# Reworking a helical binder for an Rrf2 family regulator

The target was an Rrf2 family transcriptional regulator from Methylocystis, a member of a family of DNA-binding proteins that control gene expression.

Target sequence: MRLTTHADLCFRTLIFLGVAKSDGATIPQIAAAFGASEHHLRKVVQEMGRLNLVRATRGRSGGLRLAVSPAEVTIGGLLRLFEPEFAAAHCLGAGQNGCVIFGACGLQNVFDESLRALFVVLDRYTLADVLDSSRGVAAKLGLSAAPPPV

The binder was a small helical protein of 66 residues.

Starting design: SKIKKLMKELVKEIKKRPWKLEAIVKKFAPRFKKFSLEEIKKEIKKVKDKRLSKLLAYELISAVQQ

In silico complex, binder last:
Amino acid sequence: MRLTTHADLCFRTLIFLGVAKSDGATIPQIAAAFGASEHHLRKVVQEMGRLNLVRATRGRSGGLRLAVSPAEVTIGGLLRLFEPEFAAAHCLGAGQNGCVIFGACGLQNVFDESLRALFVVLDRYTLADVLDSSRGVAAKLGLSAAPPPV
Amino acid sequence: SKIKKLMKELVKEIKKRPWKLEAIVKKFAPRFKKFSLEEIKKEIKKVKDKRLSKLLAYELISAVQQ
Repeated sequence: MRLTTHADLCFRTLIFLGVAKSDGATIPQIAAAFGASEHHLRKVVQEMGRLNLVRATRGRSGGLRLAVSPAEVTIGGLLRLFEPEFAAAHCLGAGQNGCVIFGACGLQNVFDESLRALFVVLDRYTLADVLDSSRGVAAKLGLSAAPPPV
Repeated sequence: SKIKKLMKELVKEIKKRPWKLEAIVKKFAPRFKKFSLEEIKKEIKKVKDKRLSKLLAYELISAVQQ
């Protein structure tokens, strides 16, 4: 499975902010950490703000912070938002596009079942679970150090 | 009763916690079952947010057909 550049940056930004916690982060800090375009990151942050995933605070100690508890947000829920073409690749659109054997093709049913099974797995994991597995990332980013899991 | 009002209520709830879209749609699906699939599809196409419209076209239609 391969994420788009956009979705990859969205997930990386959420992980960065989850590690930073109440310290927060600025767009230049996050962009520098990942070697990403500040322009692209501003678009990502604007989108995630509209989704109530991040909030900005104003002032000299301002910055970006998570607006959600990491434990309440599933990876599957996030993937649906960040990769809607992948998560919604299907029935409604495909049947109207003139596929010669649409509706009679068992292959489409196999892919639909496979996609549902994928999200069953992704919906078991939260951002908090990913952050627990990513403790070594904080040390590499120079953020608040927690020992990596043994 | 009217599908337009129901769709507005669904979209409003999703916008509060968009990462819960699948669960919220499952809660609303029984209330949509009294409308035809064509009526539901027509209202989904009217949703301004393209991302949300695409996700509803899959999630709501799938949930109503169960």

The site posed a mixed chemical problem. The target's Leu51, Leu53, Val68, Val73, Leu81 and Pro84 offered nonpolar surface, which favors burial against other nonpolar groups. Around them stood charged residues: Glu47, Glu85, Asp112 and Asp123 were acidic, while Arg50, Arg80 and Arg116 were basic. A binder had to cover the first group without leaving the second unanswered.

In the starting model, the binder's Pro18 and Trp19, in the loop after helix 1, covered the nonpolar patch. Helix 4 ran across the charged region, with Arg51, Lys54, Leu55, Tyr58 and Glu59 all touching the target. Helix 2 contributed Glu22, and the backbone of Lys15 and Lys16 hydrogen-bonded to the target's Asn52.

Structures and outcomes alike were computed, not measured: each change in binding reflects how a prediction model rated the modelled interface. Each design below was built on the best design so far and replaced it only if predicted to bind more strongly.

1. The first mutation was arginine in place of Ser62, on helix 4. It was predicted to stabilize the complex, and became the best design so far. Ser62 had made only slight contact with the target's Arg116, whereas Arg62 lay against it more fully. Two positive charges near each other should repel, so the likelier benefit was the longer side chain's added contact. The binder's Lys54 also gained contact with the target's Pro84.

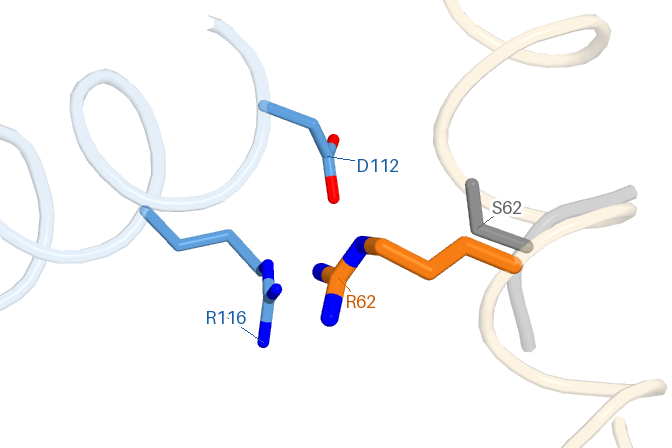
Arginine in place of the binder's Ser62, near the target's Asp112 and Arg116 (old side chain gray, new one orange, target residues blue). Each close-up shows one of several predicted models, with close polar atoms joined by dashes; a bond that most other predictions lack is treated as absent in the text.

2. Two helix 2 mutations came next: phenylalanine in place of Ile24 and tyrosine in place of Phe28. Together they were predicted to leave binding about unchanged, so the best design so far stayed as it was. Neither position touched the target steadily before or after. That fits the flat result, although small opposing effects could not be excluded.

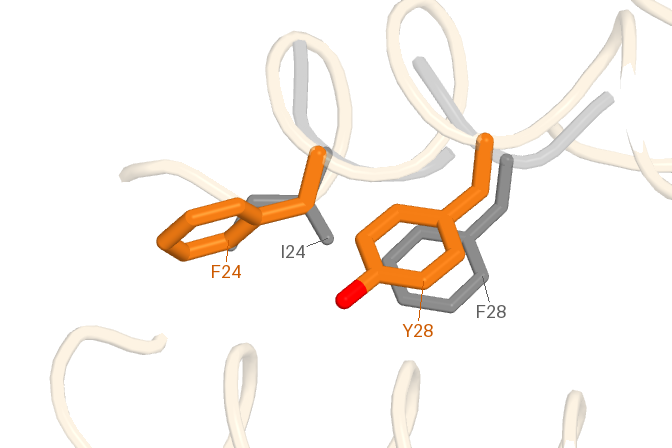
Phenylalanine in place of Ile24 and tyrosine in place of Phe28 on the binder, with no target residue close enough to be drawn.

3. This design carried aspartate in place of Arg51 and tyrosine in place of Lys54, both on helix 4. It was expected to be a weaker binder and was set aside. Arg51 had paired with the target's Glu47, hydrogen-bonded to the backbone of Leu81 and touched Leu51, Leu81 and Pro84; Asp51 kept only Pro84. Tyr54 still touched Glu85 but lost Lys54's salt bridge to it. Losing two positive charges beside acidic residues probably hurt, though the two mutations' shares could not be separated.

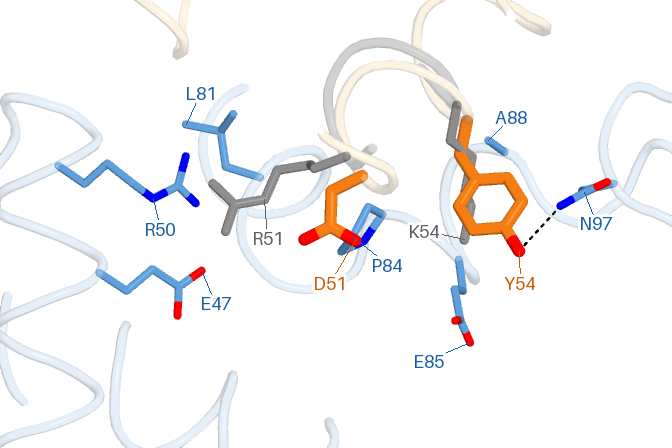
Aspartate in place of Arg51 and tyrosine in place of Lys54, near the target's Glu47, Leu81, Pro84 and Glu85.

4. Valine was placed at both loop positions, in place of Pro18 and of Trp19. The pair was predicted to destabilize the complex strongly, and was not kept. Pro18 had covered the target's Leu51 and Leu81, while Trp19 had reached Asn52, Leu53, Val68 and Val73. The model gave no reliable placement for the variant, so its new contacts could not be read. Valine is much smaller than tryptophan, so lost nonpolar coverage is a reasonable inference.

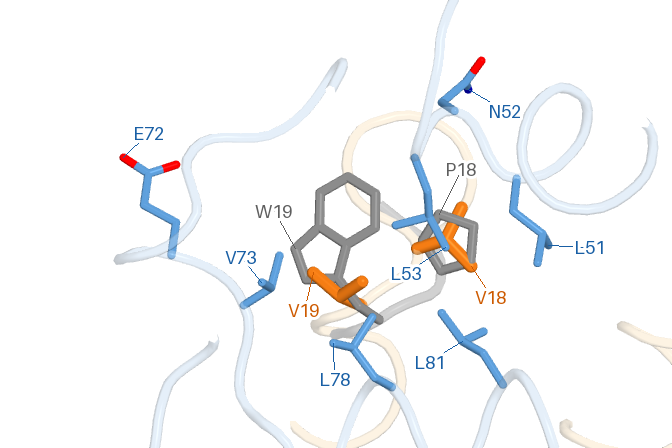
Valine in place of Pro18 and of Trp19, near the target's Leu51, Leu53, Val73 and Leu81.

5. Here leucine stood in place of Pro18, and aspartate in place of Glu59 on helix 4. This design too was expected to be a far weaker binder, leaving the best design so far in place. Pro18 had touched Leu51 and Leu81, and Glu59 had formed a salt bridge with the target's Arg80. Again the variant's placement was too uncertain to interpret. Leucine is nonpolar like proline, so polarity alone would not explain a loss at position 18, and the drop could not be assigned to either mutation.

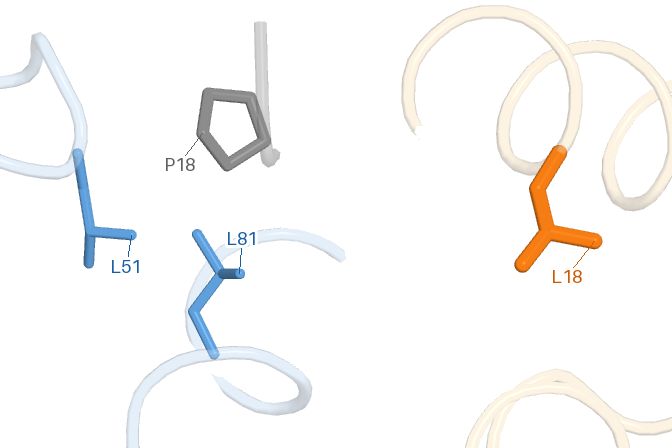
Leucine in place of the binder's Pro18, laid onto the earlier design's pose near the target's Leu51 and Leu81.

6. A single mutation put glutamine in place of Arg51. It was predicted to destabilize the complex, so Arg51 remained. Gln51 touched Pro84 but lost the salt bridge with Glu47, the hydrogen bond to Leu81's backbone, and contact with Leu51 and Leu81. Lys54 also lost its contact with Pro84. Glutamine is polar but uncharged, so it probably could not replace the attraction to Glu47.

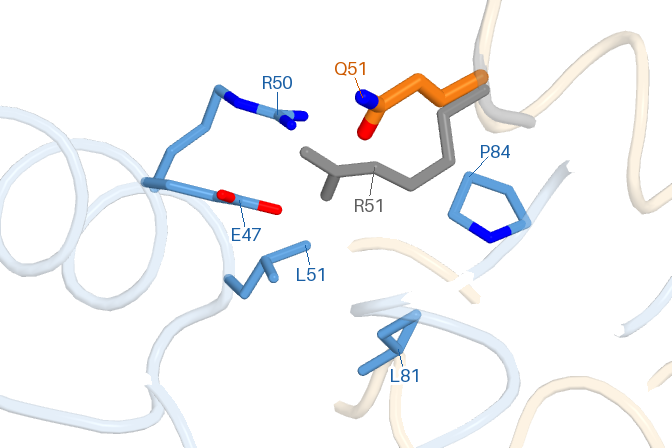
Glutamine in place of the binder's Arg51, near the target's Glu47, Leu51, Leu81 and Pro84.

7. The same glutamine in place of Arg51 was then combined with asparagine in place of Arg17, in the loop. The pair was expected to bind far more weakly, and was dropped. Gln51 again kept only Pro84. Position 17 had no steady target contact with either residue, and Trp19 even gained contact with the target's Gly77. The drop was larger than with glutamine alone, but the contacts do not explain the extra loss.

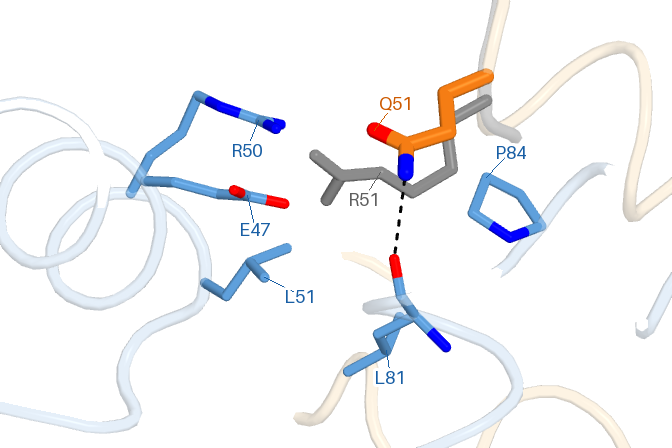
Glutamine in place of the binder's Arg51, in the design that also carried asparagine at position 17, near the target's Glu47, Leu81 and Pro84.

8. Two helix 4 mutations followed: valine in place of Leu55 and asparagine in place of Arg62. Together they were predicted to destabilize the complex strongly, and neither was carried forward. Val55 still touched the target's Arg80 and Pro84, and Tyr58 gained Ala87, but Asn62 lost contact with Arg116. Both new side chains were smaller, so reduced coverage may have contributed. The listed contacts seem too little changed to account for so large a drop.

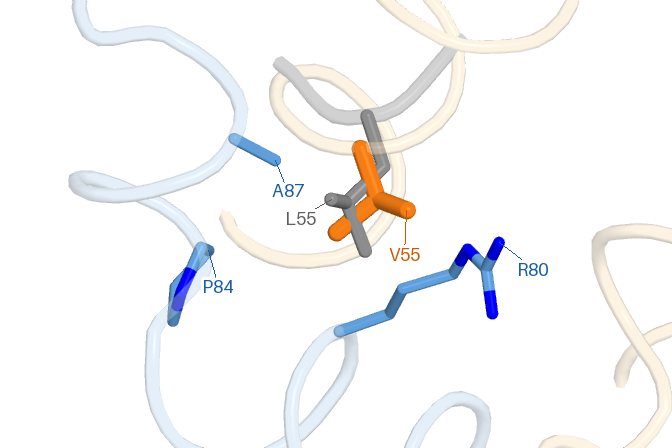
Valine in place of the binder's Leu55, near the target's Arg80, Pro84 and Ala87.

9. Isoleucine went in at two positions, in place of Lys41 on helix 3 and of Tyr58 on helix 4. The design was expected to be a far weaker binder, and the best design so far stood. Tyr58 had touched Ala88 and Asp112 and hydrogen-bonded to Asp112. Ile58 touched Ala87 and Ala88, but its nonpolar side chain could not make that hydrogen bond. This loss probably mattered, although Lys41, which had no steady target contact, changed as well.

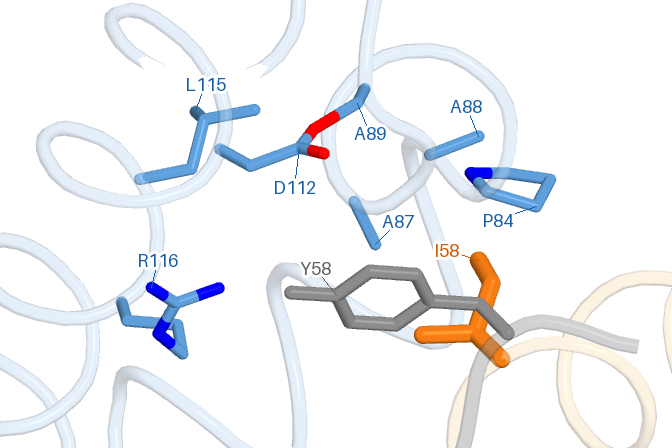
Isoleucine in place of the binder's Tyr58, near the target's Ala87, Ala88 and Asp112.

10. Leucine in place of Glu22, on helix 2, was paired with arginine in place of Ser53, on helix 4. This design was predicted to stabilize the complex and became the best design so far. Leu22 kept contact with the target's Arg80 and removed a negative charge that had sat near Asp123. Relief of that repulsion is a plausible reason, but Arg53, which made no steady contact, could also have contributed. Lys54 lost contact with Pro84 without reversing the overall gain.

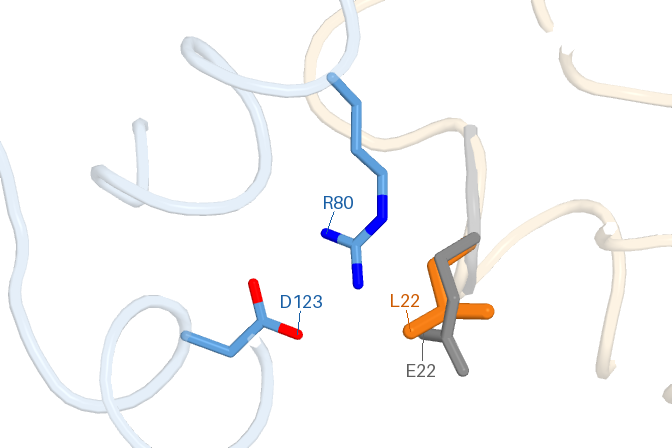
Leucine in place of the binder's Glu22, near the target's Arg80 and Asp123.

11. Phenylalanine in place of Leu22 was tried with asparagine in place of Tyr58. The combination was predicted to destabilize the complex strongly, so Leu22 and Tyr58 were retained. Phe22 still touched Arg80. Asn58 kept Ala88 but lost contact with His90 and the hydrogen bond to Asp112, gaining one to the backbone of Ala87. Asparagine is smaller than tyrosine and lacks its aromatic ring, which may explain some of the loss; the share due to Phe22 is unknown.

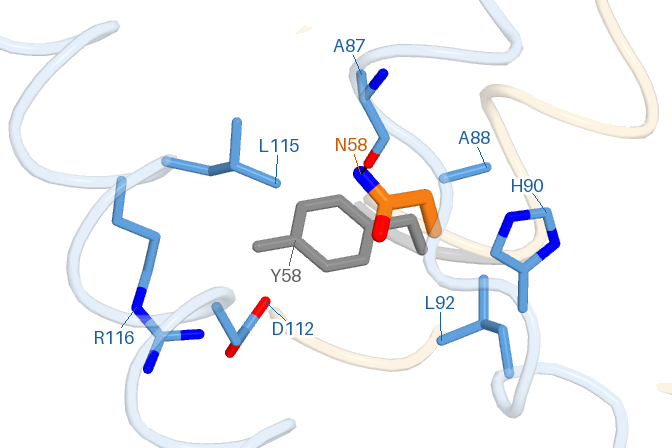
Asparagine in place of the binder's Tyr58, near the target's Ala87, Ala88, His90 and Asp112.

12. Next came arginine in place of Lys16, on helix 1, and tyrosine in place of Arg62. Predicted binding was about the same, so the best design so far was unchanged. Position 16 kept its hydrogen bond to Asn52, as might be expected of a bond made by the binder's backbone. Tyr62 still touched Arg116 without bringing a like charge. Glu59 gained a salt bridge with Arg116 and Tyr58 gained contact with it, but Tyr58 lost His90.

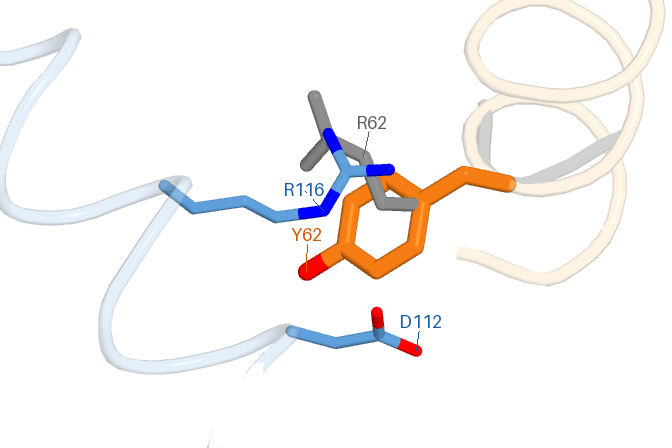
Tyrosine in place of the binder's Arg62, near the target's Asp112 and Arg116.

13. Tyrosine in place of Arg51 was combined with valine in place of Tyr58. The result was expected to be a far weaker binder, and was rejected. Tyr51 touched Pro84 and Glu85 but gave up the salt bridge with Glu47 and contact with Leu51 and Leu81. Val58 kept His90 but lost Ala88 and the hydrogen bond to Asp112, which a nonpolar side chain cannot make. Lys15's backbone hydrogen bond to Asn52 also disappeared. The separate contributions remained unresolved.

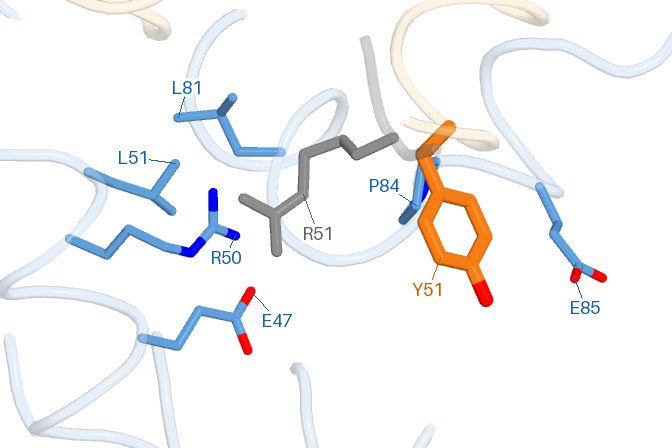
Tyrosine in place of the binder's Arg51, near the target's Glu47, Leu81, Pro84 and Glu85.

14. Two conservative mutations on helix 4 kept the charge at each site: arginine in place of Lys54 and aspartate in place of Glu59. Even so, they were together predicted to destabilize the complex strongly, and were not adopted. Arg54 touched Glu85 but no longer formed the salt bridge, while Asp59 lost the one with Arg80. Leu55 also lost contact with Arg80. Aspartate is shorter than glutamate, so charge without enough reach may have been part of the problem.

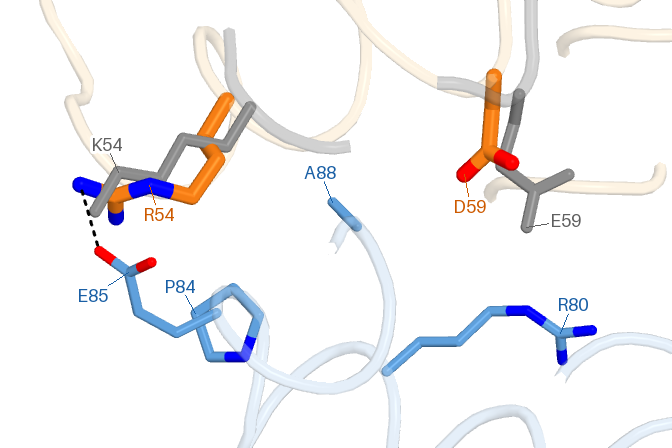
Arginine in place of Lys54 and aspartate in place of Glu59, near the target's Arg80, Pro84 and Glu85.

15. A lone mutation placed arginine at position 55, in place of Leu55. It was predicted to destabilize the complex strongly, and Leu55 was kept. Arg55 lost Pro84 and set a positive charge beside the target's Arg80. Nearby, Arg51 lost its contacts with Glu47 and Leu51 and its hydrogen bond to Leu81's backbone. Repulsion between like charges is the likely reason.

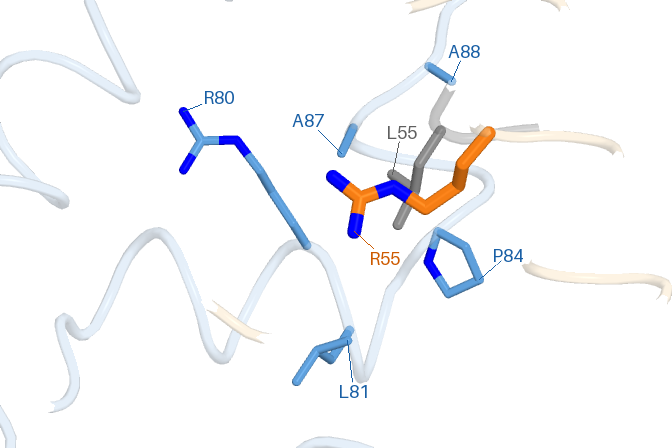
Arginine in place of the binder's Leu55, near the target's Arg80, Leu81 and Pro84.

16. Phenylalanine in place of Ile24 returned, now with leucine in place of Arg51. This design was predicted to stabilize the complex and became the best design so far. Leu51 gave up the salt bridge with Glu47 and the hydrogen bond to Leu81's backbone, but kept contact with Leu81 and Pro84, and Lys54 regained Pro84. A nonpolar side chain suits those two neighbors, which may have offset the lost polar contacts. Phe24 still touched nothing on the target, but its share was not isolated.

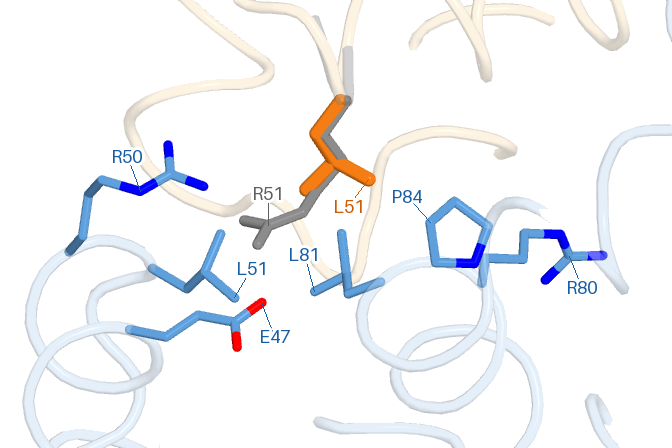
Leucine in place of the binder's Arg51, near the target's Glu47, Leu51, Leu81 and Pro84.

That last design was the overall best, and was predicted to bind far more strongly than the start. It carried Leu22, Phe24, Leu51, Arg53 and Arg62.

Final design: SKIKKLMKELVKEIKKRPWKLLAFVKKFAPRFKKFSLEEIKKEIKKVKDKLLRKLLAYELIRAVQQ

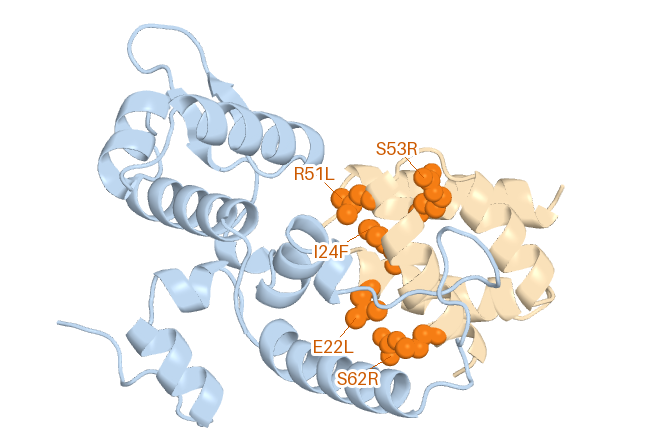
The whole final complex, with the target pale blue, the binder pale orange, and side chains that differ from the start shown as orange spheres.

What did this target want from a binder? The predictions favored keeping Pro18 and Trp19 in the loop, over the nonpolar patch around Leu51, Leu53, Val73 and Leu81. Every design that altered Pro18 fell sharply, though always with a second mutation present.

On helix 4, position 55 called for leucine: arginine alone was strongly unfavorable, and valine fared badly in company. Tyrosine was favored at position 58, where it could meet both Ala88 and Asp112. Isoleucine, asparagine and valine all accompanied large losses there, but never alone. Lys54 and Glu59 were best left in place to pair with Glu85 and Arg80; replacements of similar charge did not preserve those salt bridges.

Position 51 taught a subtler lesson. Arginine served well, and glutamine alone was worse. Leucine, tested with Phe24, was better still, which suggests that nonpolar contact with Leu81 and Pro84 can make up for a lost charge pair. At position 22, leucine was favored over glutamate near Asp123, with the caveat that Arg53 arrived alongside it. Position 62 accepted arginine or tyrosine, both of which touched Arg116.

The predictions therefore advise against shrinking the loop's nonpolar side chains, placing a positive charge at position 55 beside Arg80, or assuming that matching charge alone will preserve a salt bridge. Whether any of these designs truly binds remains to be tested.